The target is a DUF3906 family protein from Bacillales.

Target sequence: MYLYRLEVECDKGKLVVITAAEDEEKAFSAVDEHVERHFLTMPDIREVTLLEKKRISPGTAYVIET

Starting nanobody, numbered sequentially along the chain: QVQLVESGGGLVQAGGSLRLSCVVSGSISGYNIIGWYRQAPGKQRELVAAIRTSGTKLYVDSVKGRFTISKDNAKKTVYLQMNSLKPEDTADYFCNLYNEYDDENSVWGQGTQVTVSS

Predicted structure:
Amino acid sequence: MYLYRLEVECDKGKLVVITAAEDEEKAFSAVDEHVERHFLTMPDIREVTLLEKKRISPGTAYVIET
Amino acid sequence: QVQLVESGGGLVQAGGSLRLSCVVSGSISGYNIIGWYRQAPGKQRELVAAIRTSGTKLYVDSVKGRFTISKDNAKKTVYLQMNSLKPEDTADYFCNLYNEYDDENSVWGQGTQVTVSS
Repeated sequence: MYLYRLEVECDKGKLVVITAAEDEEKAFSAVDEHVERHFLTMPDIREVTLLEKKRISPGTAYVIET
Repeated sequence: QVQLVESGGGLVQAGGSLRLSCVVSGSISGYNIIGWYRQAPGKQRELVAAIRTSGTKLYVDSVKGRFTISKDNAKKTVYLQMNSLKPEDTADYFCNLYNEYDDENSVWGQGTQVTVSS
């Protein structure tokens, strides 16, 4: 189980998605569902970049500067 | 019965380009992701890029900006355009069909070798 950080390019702009998944394929598959839930409509997702992964355990985190 | 056939691999100098093709024969009903993976000698196979049947593209960071995945639905073909090739890109490249909702069933091609000389 890994914690993934992905960058999503869509018609709403750029998003960062952080998701727990067993592999990269499942992380990629999760993007549509989570982004759709966030906006309550499906934006036009053009591209996803898988930036990082970390093996998940208590205390696993990403620090994101905004 | 679905089959995948990769082609377009070869020997190229660093900085060069190659275009890989993955031709799908049979029905892709029940699959919604087509991916390119690579495996270097002694290493595990890793995802490089993928495309949903909807058109959404995925890249790993190490190839973002250098590789482009695309598809031609009429030809039932998925392409990987590889530009600015590096020796680190040397590997066998495999095409894969996948169903994100049923991971018991995926289809792999035979692979095509890419060798990048310095």

All structures and effects described here came from computation, not from experiment.

The first design was A50Y, T56Y and L58F together in CDR2 of the binder, written A50→Y + T56→Y + L58→F. All three original residues lay against F28 on a target helix; T56 also touched target I45 and hydrogen-bonded to its backbone, and L58 touched target V48. Against the parent, here the starting nanobody, the variant was predicted to bind more weakly. It had no reliable docked position, possibly because three added rings crowded target F28.

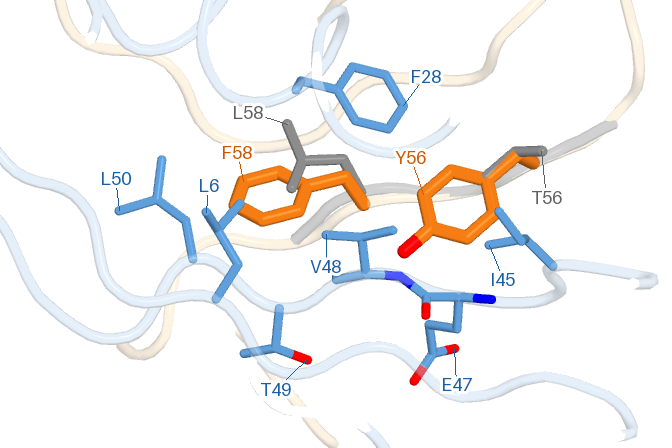
T56→Y and L58→F overlaid on the parent's pose near target F28, I45 and V48, with old side chains gray, new ones orange and the target blue. These views use one predicted model apiece and draw its polar contacts as dashes; the description keeps to bonds found in a majority of the models.

Next came R52→K + T56→D + D103→T. R52 in CDR2 contacted the ring and backbone of target F28 and formed a salt bridge with target D32, T56 held target F28 and I45, and D103 in CDR3 paired with target K26. With these substitutions, the complex was expected to be about as stable as before, and the parent stayed. K52 kept the salt bridge, but T103 only grazed target K26. D56 lost the backbone hydrogen bond and brought a negative charge near target D32, which may have cancelled gains elsewhere.

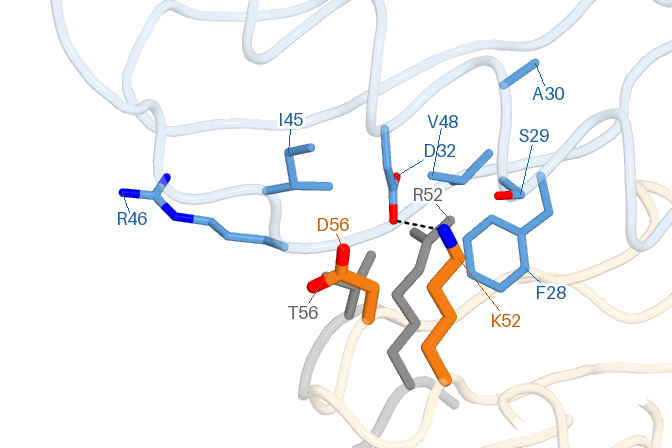
R52→K and T56→D beside target F28, D32 and I45.

I33→M + T56→L + Y59→W changed two residues touching target F28, I33 in CDR1 and T56, along with Y59 in CDR2, which rested on target E47 and paired its backbone with target V48 and L50. Following these substitutions, the complex showed severely impaired predicted binding. No dependable pose emerged; added bulk was a plausible cause, though no single position could be blamed.

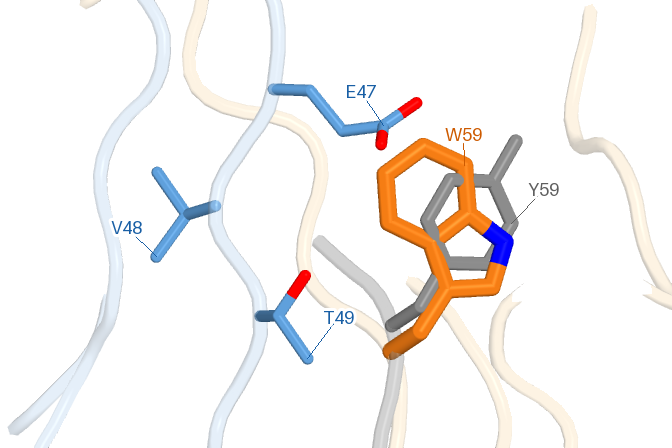
Y59→W overlaid on the parent's pose beside target E47, V48 and T49.

T56→I + K57→R altered the threonine by target F28 and I45 and its CDR2 neighbor, whose backbone paired with R46 and V48 of a target strand. Variant and parent were predicted to bind about equally, so the parent was retained. I56 kept the packing without the hydrogen bond, and R57 paired only with target V48. Isoleucine, branched like threonine, apparently fitted the space.

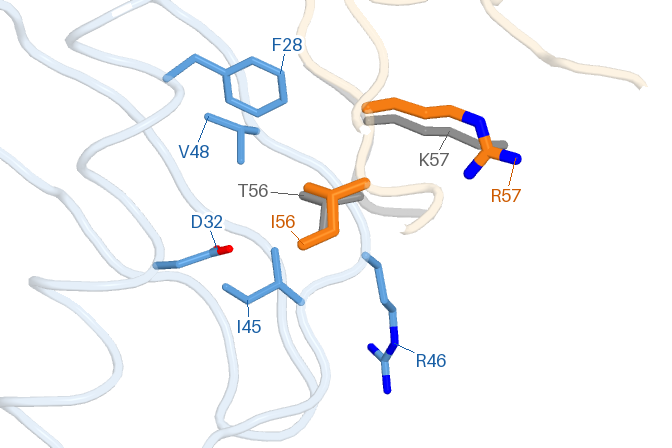
T56→I and K57→R near target F28, I45, R46 and V48.

T56→F placed a single substitution at the same site beside target F28 and I45. Assuming the binder acquired it, the modelled complex would be less stable. The binder could not be placed with confidence. Since isoleucine had been tolerated, the size of the ring seemed a likelier cause than the missing hydroxyl.

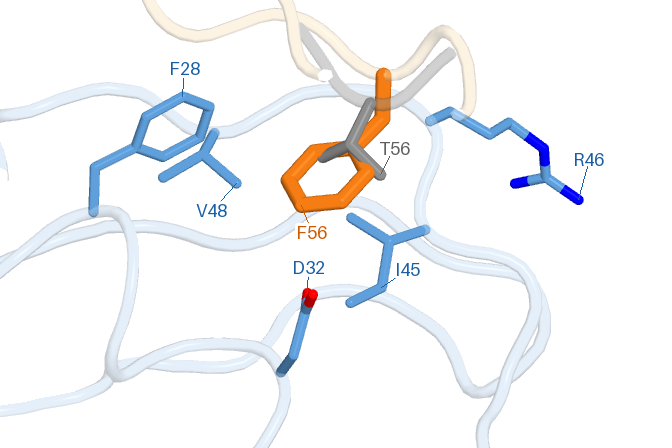
T56→F near target F28, D32 and I45.

R52→K alone replaced the arginine that packed on target F28, hydrogen-bonded to its backbone and paired with target D32. Following this substitution, the complex showed improved predicted binding, and the design became the parent. K52 retained the packing and salt bridge but gave up the hydrogen bond. The slimmer lysine may have fitted the helix surface more easily, although the contacts did not explain the gain.

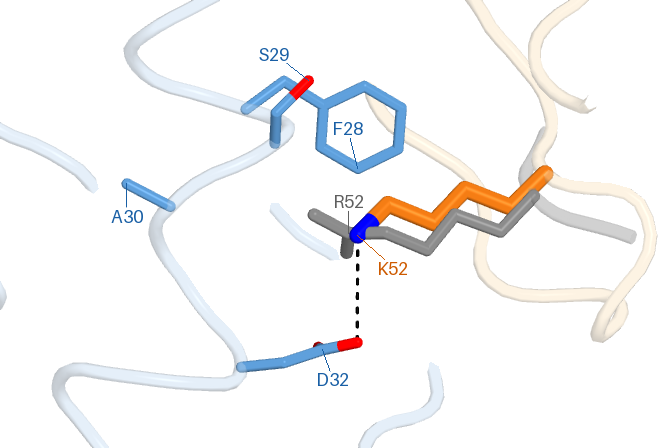
R52→K beside target F28 and D32.

In I51→Y + L58→K + E100→S, the outgoing I51 in CDR2 only brushed target F28, L58 packed against target F28 and V48, and E100 in CDR3 lay on target S29. Relative to the parent, the variant was predicted to bind far more weakly. Its placement was uncertain. Putting a charge on the hydrophobic patch under L58 was one possible cause, but it was not tested separately.

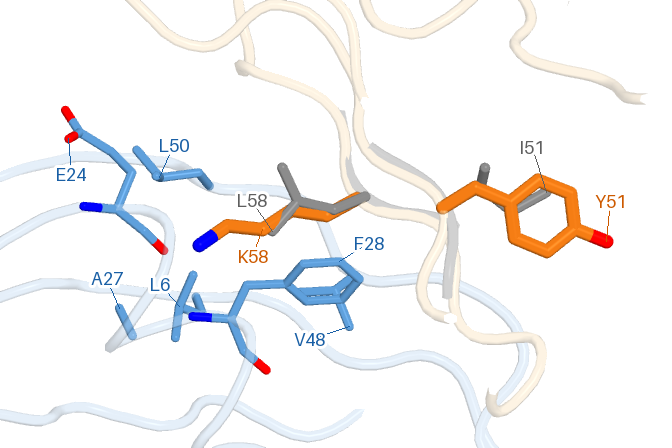
L58→K and I51→Y overlaid on the parent's pose near target F28, V48 and L50.

D103→T revisited the CDR3 aspartate that formed a salt bridge with target K26. With this substitution, the complex was expected to be more stable, and it was carried forward. T103 packed on target E25 and hydrogen-bonded to target K26, while binder E104 took over the salt bridge. Binder E100 traded its packing on target S29 for a backbone hydrogen bond and came near target D32. A neutral residue probably suited this largely acidic helix better.

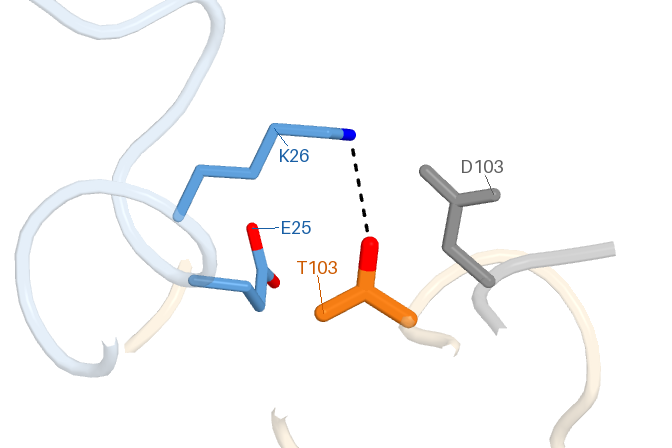
D103→T beside target E25 and K26.

I33→V + I34→T + K57→L involved two CDR1 residues, of which only I33 touched the target, at F28, and the lysine whose backbone paired with target R46 and V48. Following these substitutions, the complex showed better computed binding, and this became the parent. L57 preserved the backbone pairing, while neither V33 nor T34 made a lasting contact. Nothing in the contacts accounted for the improvement.

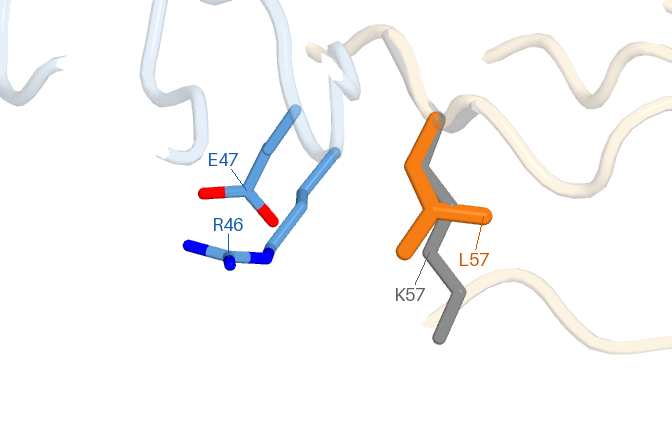
K57→L beside target R46 and E47.

Y98→I replaced the CDR3 tyrosine lying against target E25. Compared with the parent, the variant was predicted to bind much more weakly. I98 still touched target E25, but binder T103 no longer did. The broad ring may have both covered the glutamate and supported the loop.

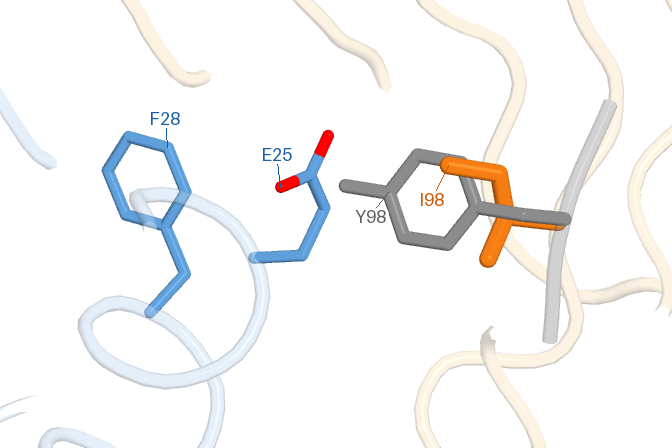
Y98→I near target E25 and F28.

L57→R + L58→I + Y98→Q changed residues that paired with the target strand, packed on target F28 and V48, and rested on target E25, respectively. Assuming the binder acquired all three, the modelled complex would be far less stable. R57 gained a salt bridge to target E47 and Q98 a hydrogen bond to target E25, but I58 lost target V48. The new polar contacts apparently could not offset poorer packing at 58, loss of the ring at 98, or both.

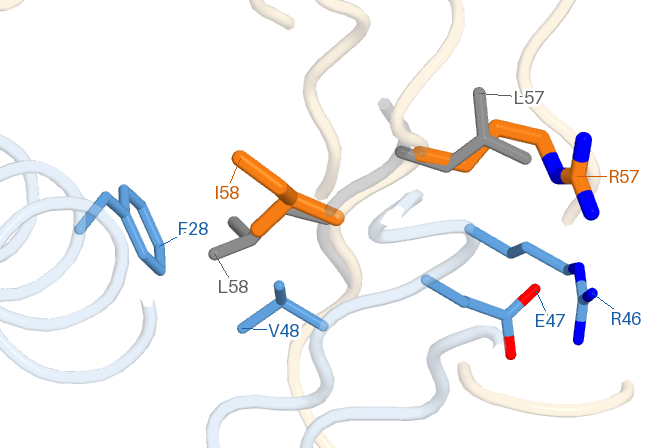
L57→R and L58→I near target F28, E47 and V48.

A50→S + L58→N made two CDR2 positions polar. A50 had no persistent contact in this parent, whereas L58 bridged target F28 and V48. Following these substitutions, the complex showed greatly impaired predicted binding. No trustworthy pose was found, in keeping with the idea that this patch needed a hydrophobic partner, though serine may have contributed.

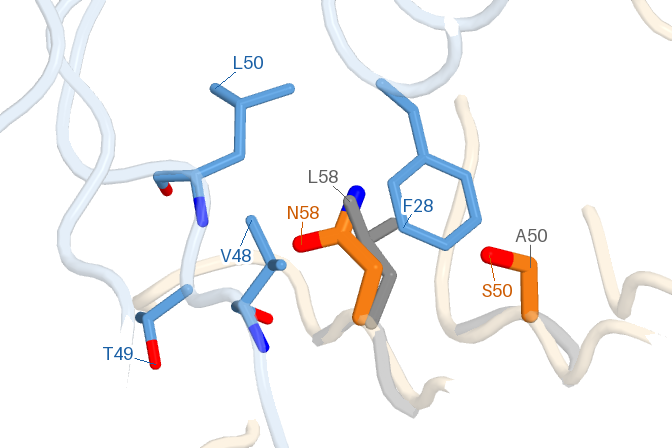
L58→N and A50→S overlaid on the parent's pose near target F28 and V48.

I28→T changed a binder CDR1 residue with no regular target contact. The variant and the parent were predicted to bind about the same, and the substitution was not kept. T28 also stayed clear of the target, which likely explained the indifference.

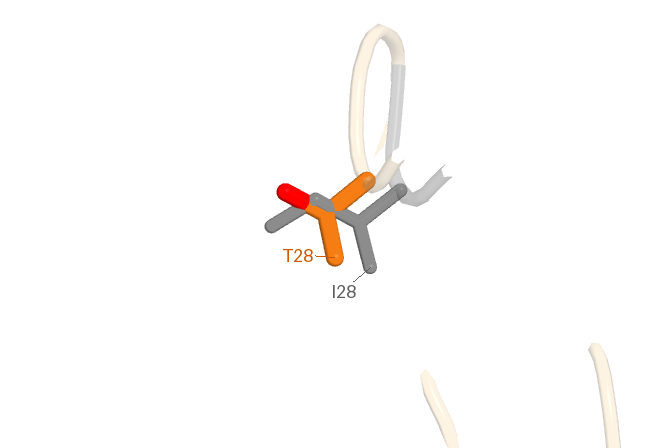
I28→T in the binder, with no target residue close enough to draw.

S29→L changed the next binder residue, also out of contact. With it, the complex was expected to be about as stable as before, and the parent stood. Even the longer leucine found nothing on the target to hold.

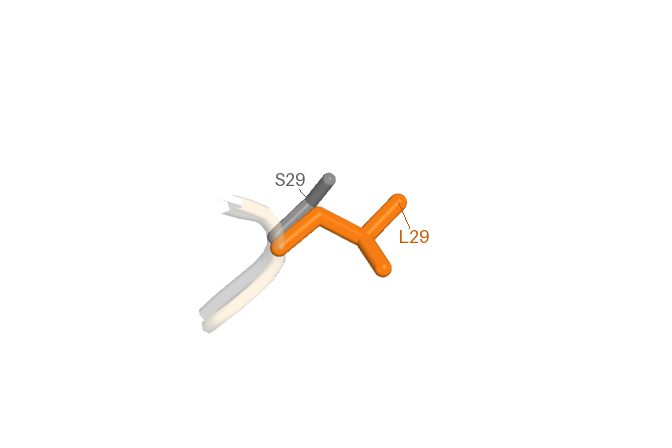
S29→L in the binder, with no target residue in range.

In T56→N + Y59→I + E100→L, the original residues respectively held target I45, lay on target E47, and bonded through the backbone to target S29. Following these substitutions, the complex showed impaired predicted binding. L100 packed on target F28 and S29, and binder V60 reached target L50. However, N56 made only glancing contacts, and I59 kept its backbone pairing but left target E47. These losses probably outweighed the gains.

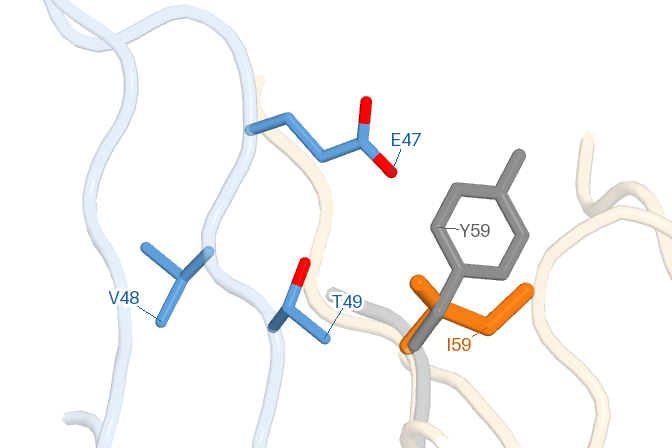
Y59→I beside target E47, V48 and T49.

G55→Q added a side chain at a CDR2 position that just skimmed target R46. Against the parent, the variant was predicted to bind about equally, and it was not adopted. Q55 remained just as peripheral, presumably facing solvent.

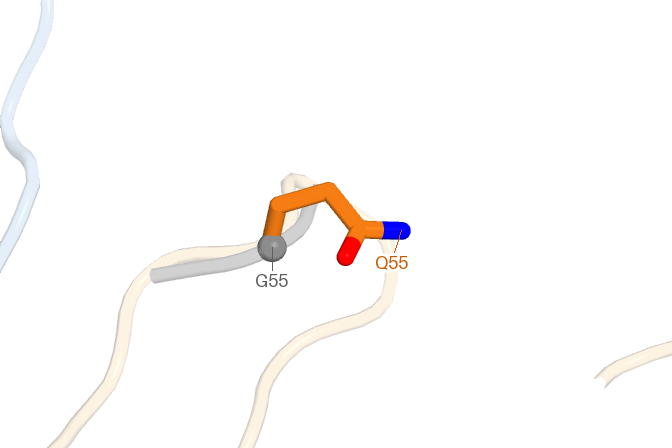
G55→Q, with no target residue near enough to show.

L57→R + S106→G combined the position paired with target R46 and V48 with a CDR3 serine that had no stable contact. Assuming the binder acquired both, the modelled complex would be more stable, and this design became the parent. R57 kept the backbone pairing and added a salt bridge to target E47, while G106 stayed off the target. The salt bridge was the visible explanation, but an effect of glycine on the loop could not be excluded.

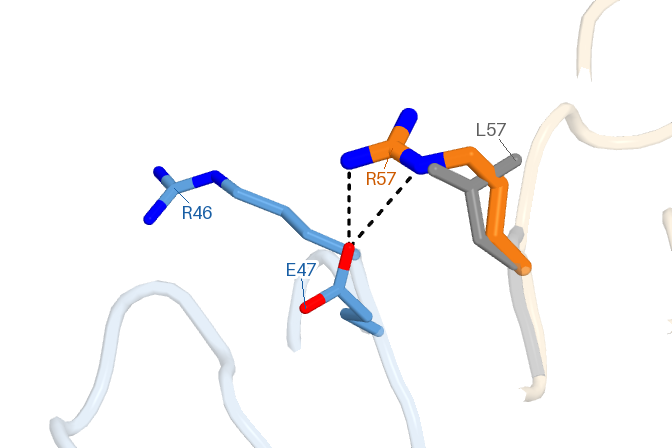
L57→R beside target R46 and E47.

Y59→S + Y98→N + E104→Y replaced the tyrosines on target E47 and E25 and the glutamate that paired with target K26 while lying near target D23. Following these substitutions, the complex showed far poorer predicted binding. S59 kept only its backbone bonds, and N98 and Y104 lost touch with the target. Binder R57 gained packing on target E47, but framework K64 lost its salt bridge there and T103 left target E25. Weakening both the strand and helix contacts likely caused the drop.

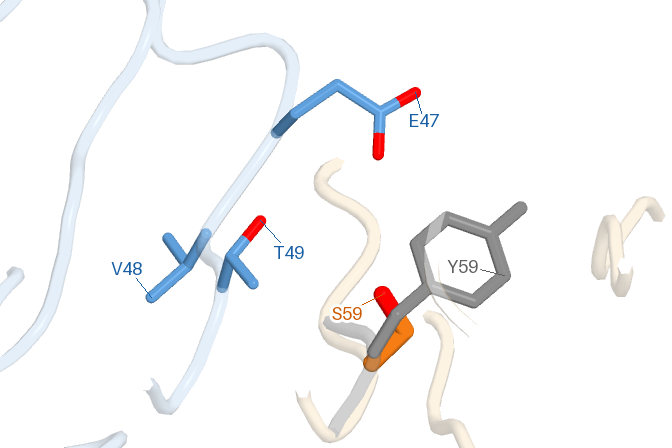
Y59→S beside target E47, V48 and T49.

The best design carried I33→V + I34→T + R52→K + K57→R + D103→T + S106→G. It had a confidently modelled interface and was predicted to bind far better than the starting nanobody.

Final sequence: QVQLVESGGGLVQAGGSLRLSCVVSGSISGYNVTGWYRQAPGKQRELVAAIKTSGTRLYVDSVKGRFTISKDNAKKTVYLQMNSLKPEDTADYFCNLYNEYDTENGVWGQGTQVTVSS

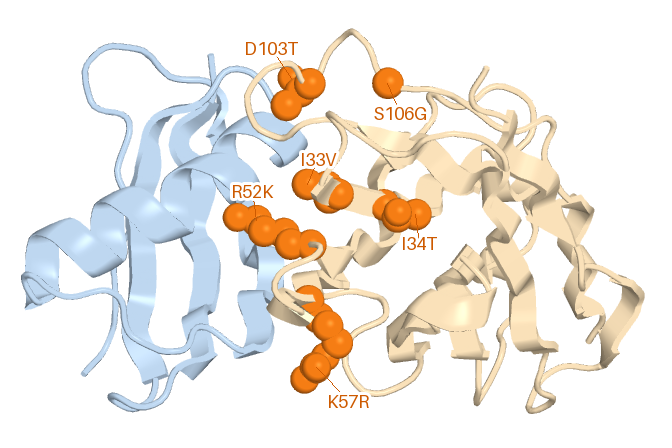
The final complex, with the target pale blue, the binder pale orange and side chains that differ from the start as orange spheres.

Overall, the predictions favored a binder that paired the backbone of residues 57, 59 and 61 with the target strand from R46 to L50 and covered target F28 with compact side chains: A50, T56 and L58. Positive residues suited the target's acidic groups, with K52 at D32, R57 at E47, and framework K64 at E9 and E47. Along the target helix, the favored design held E25 with framework Y37, Y98 and a neutral T103, and met K26 with T103 and E104.

The predictions argued against an aromatic ring at binder position 56 and against replacing Y98, both shown by single substitutions. Every design that replaced L58 or Y59 also fared worse, though always alongside other changes. The substitutions tried at binder positions 28, 29 and 55, at or beyond the edge of the interface, made little predicted difference.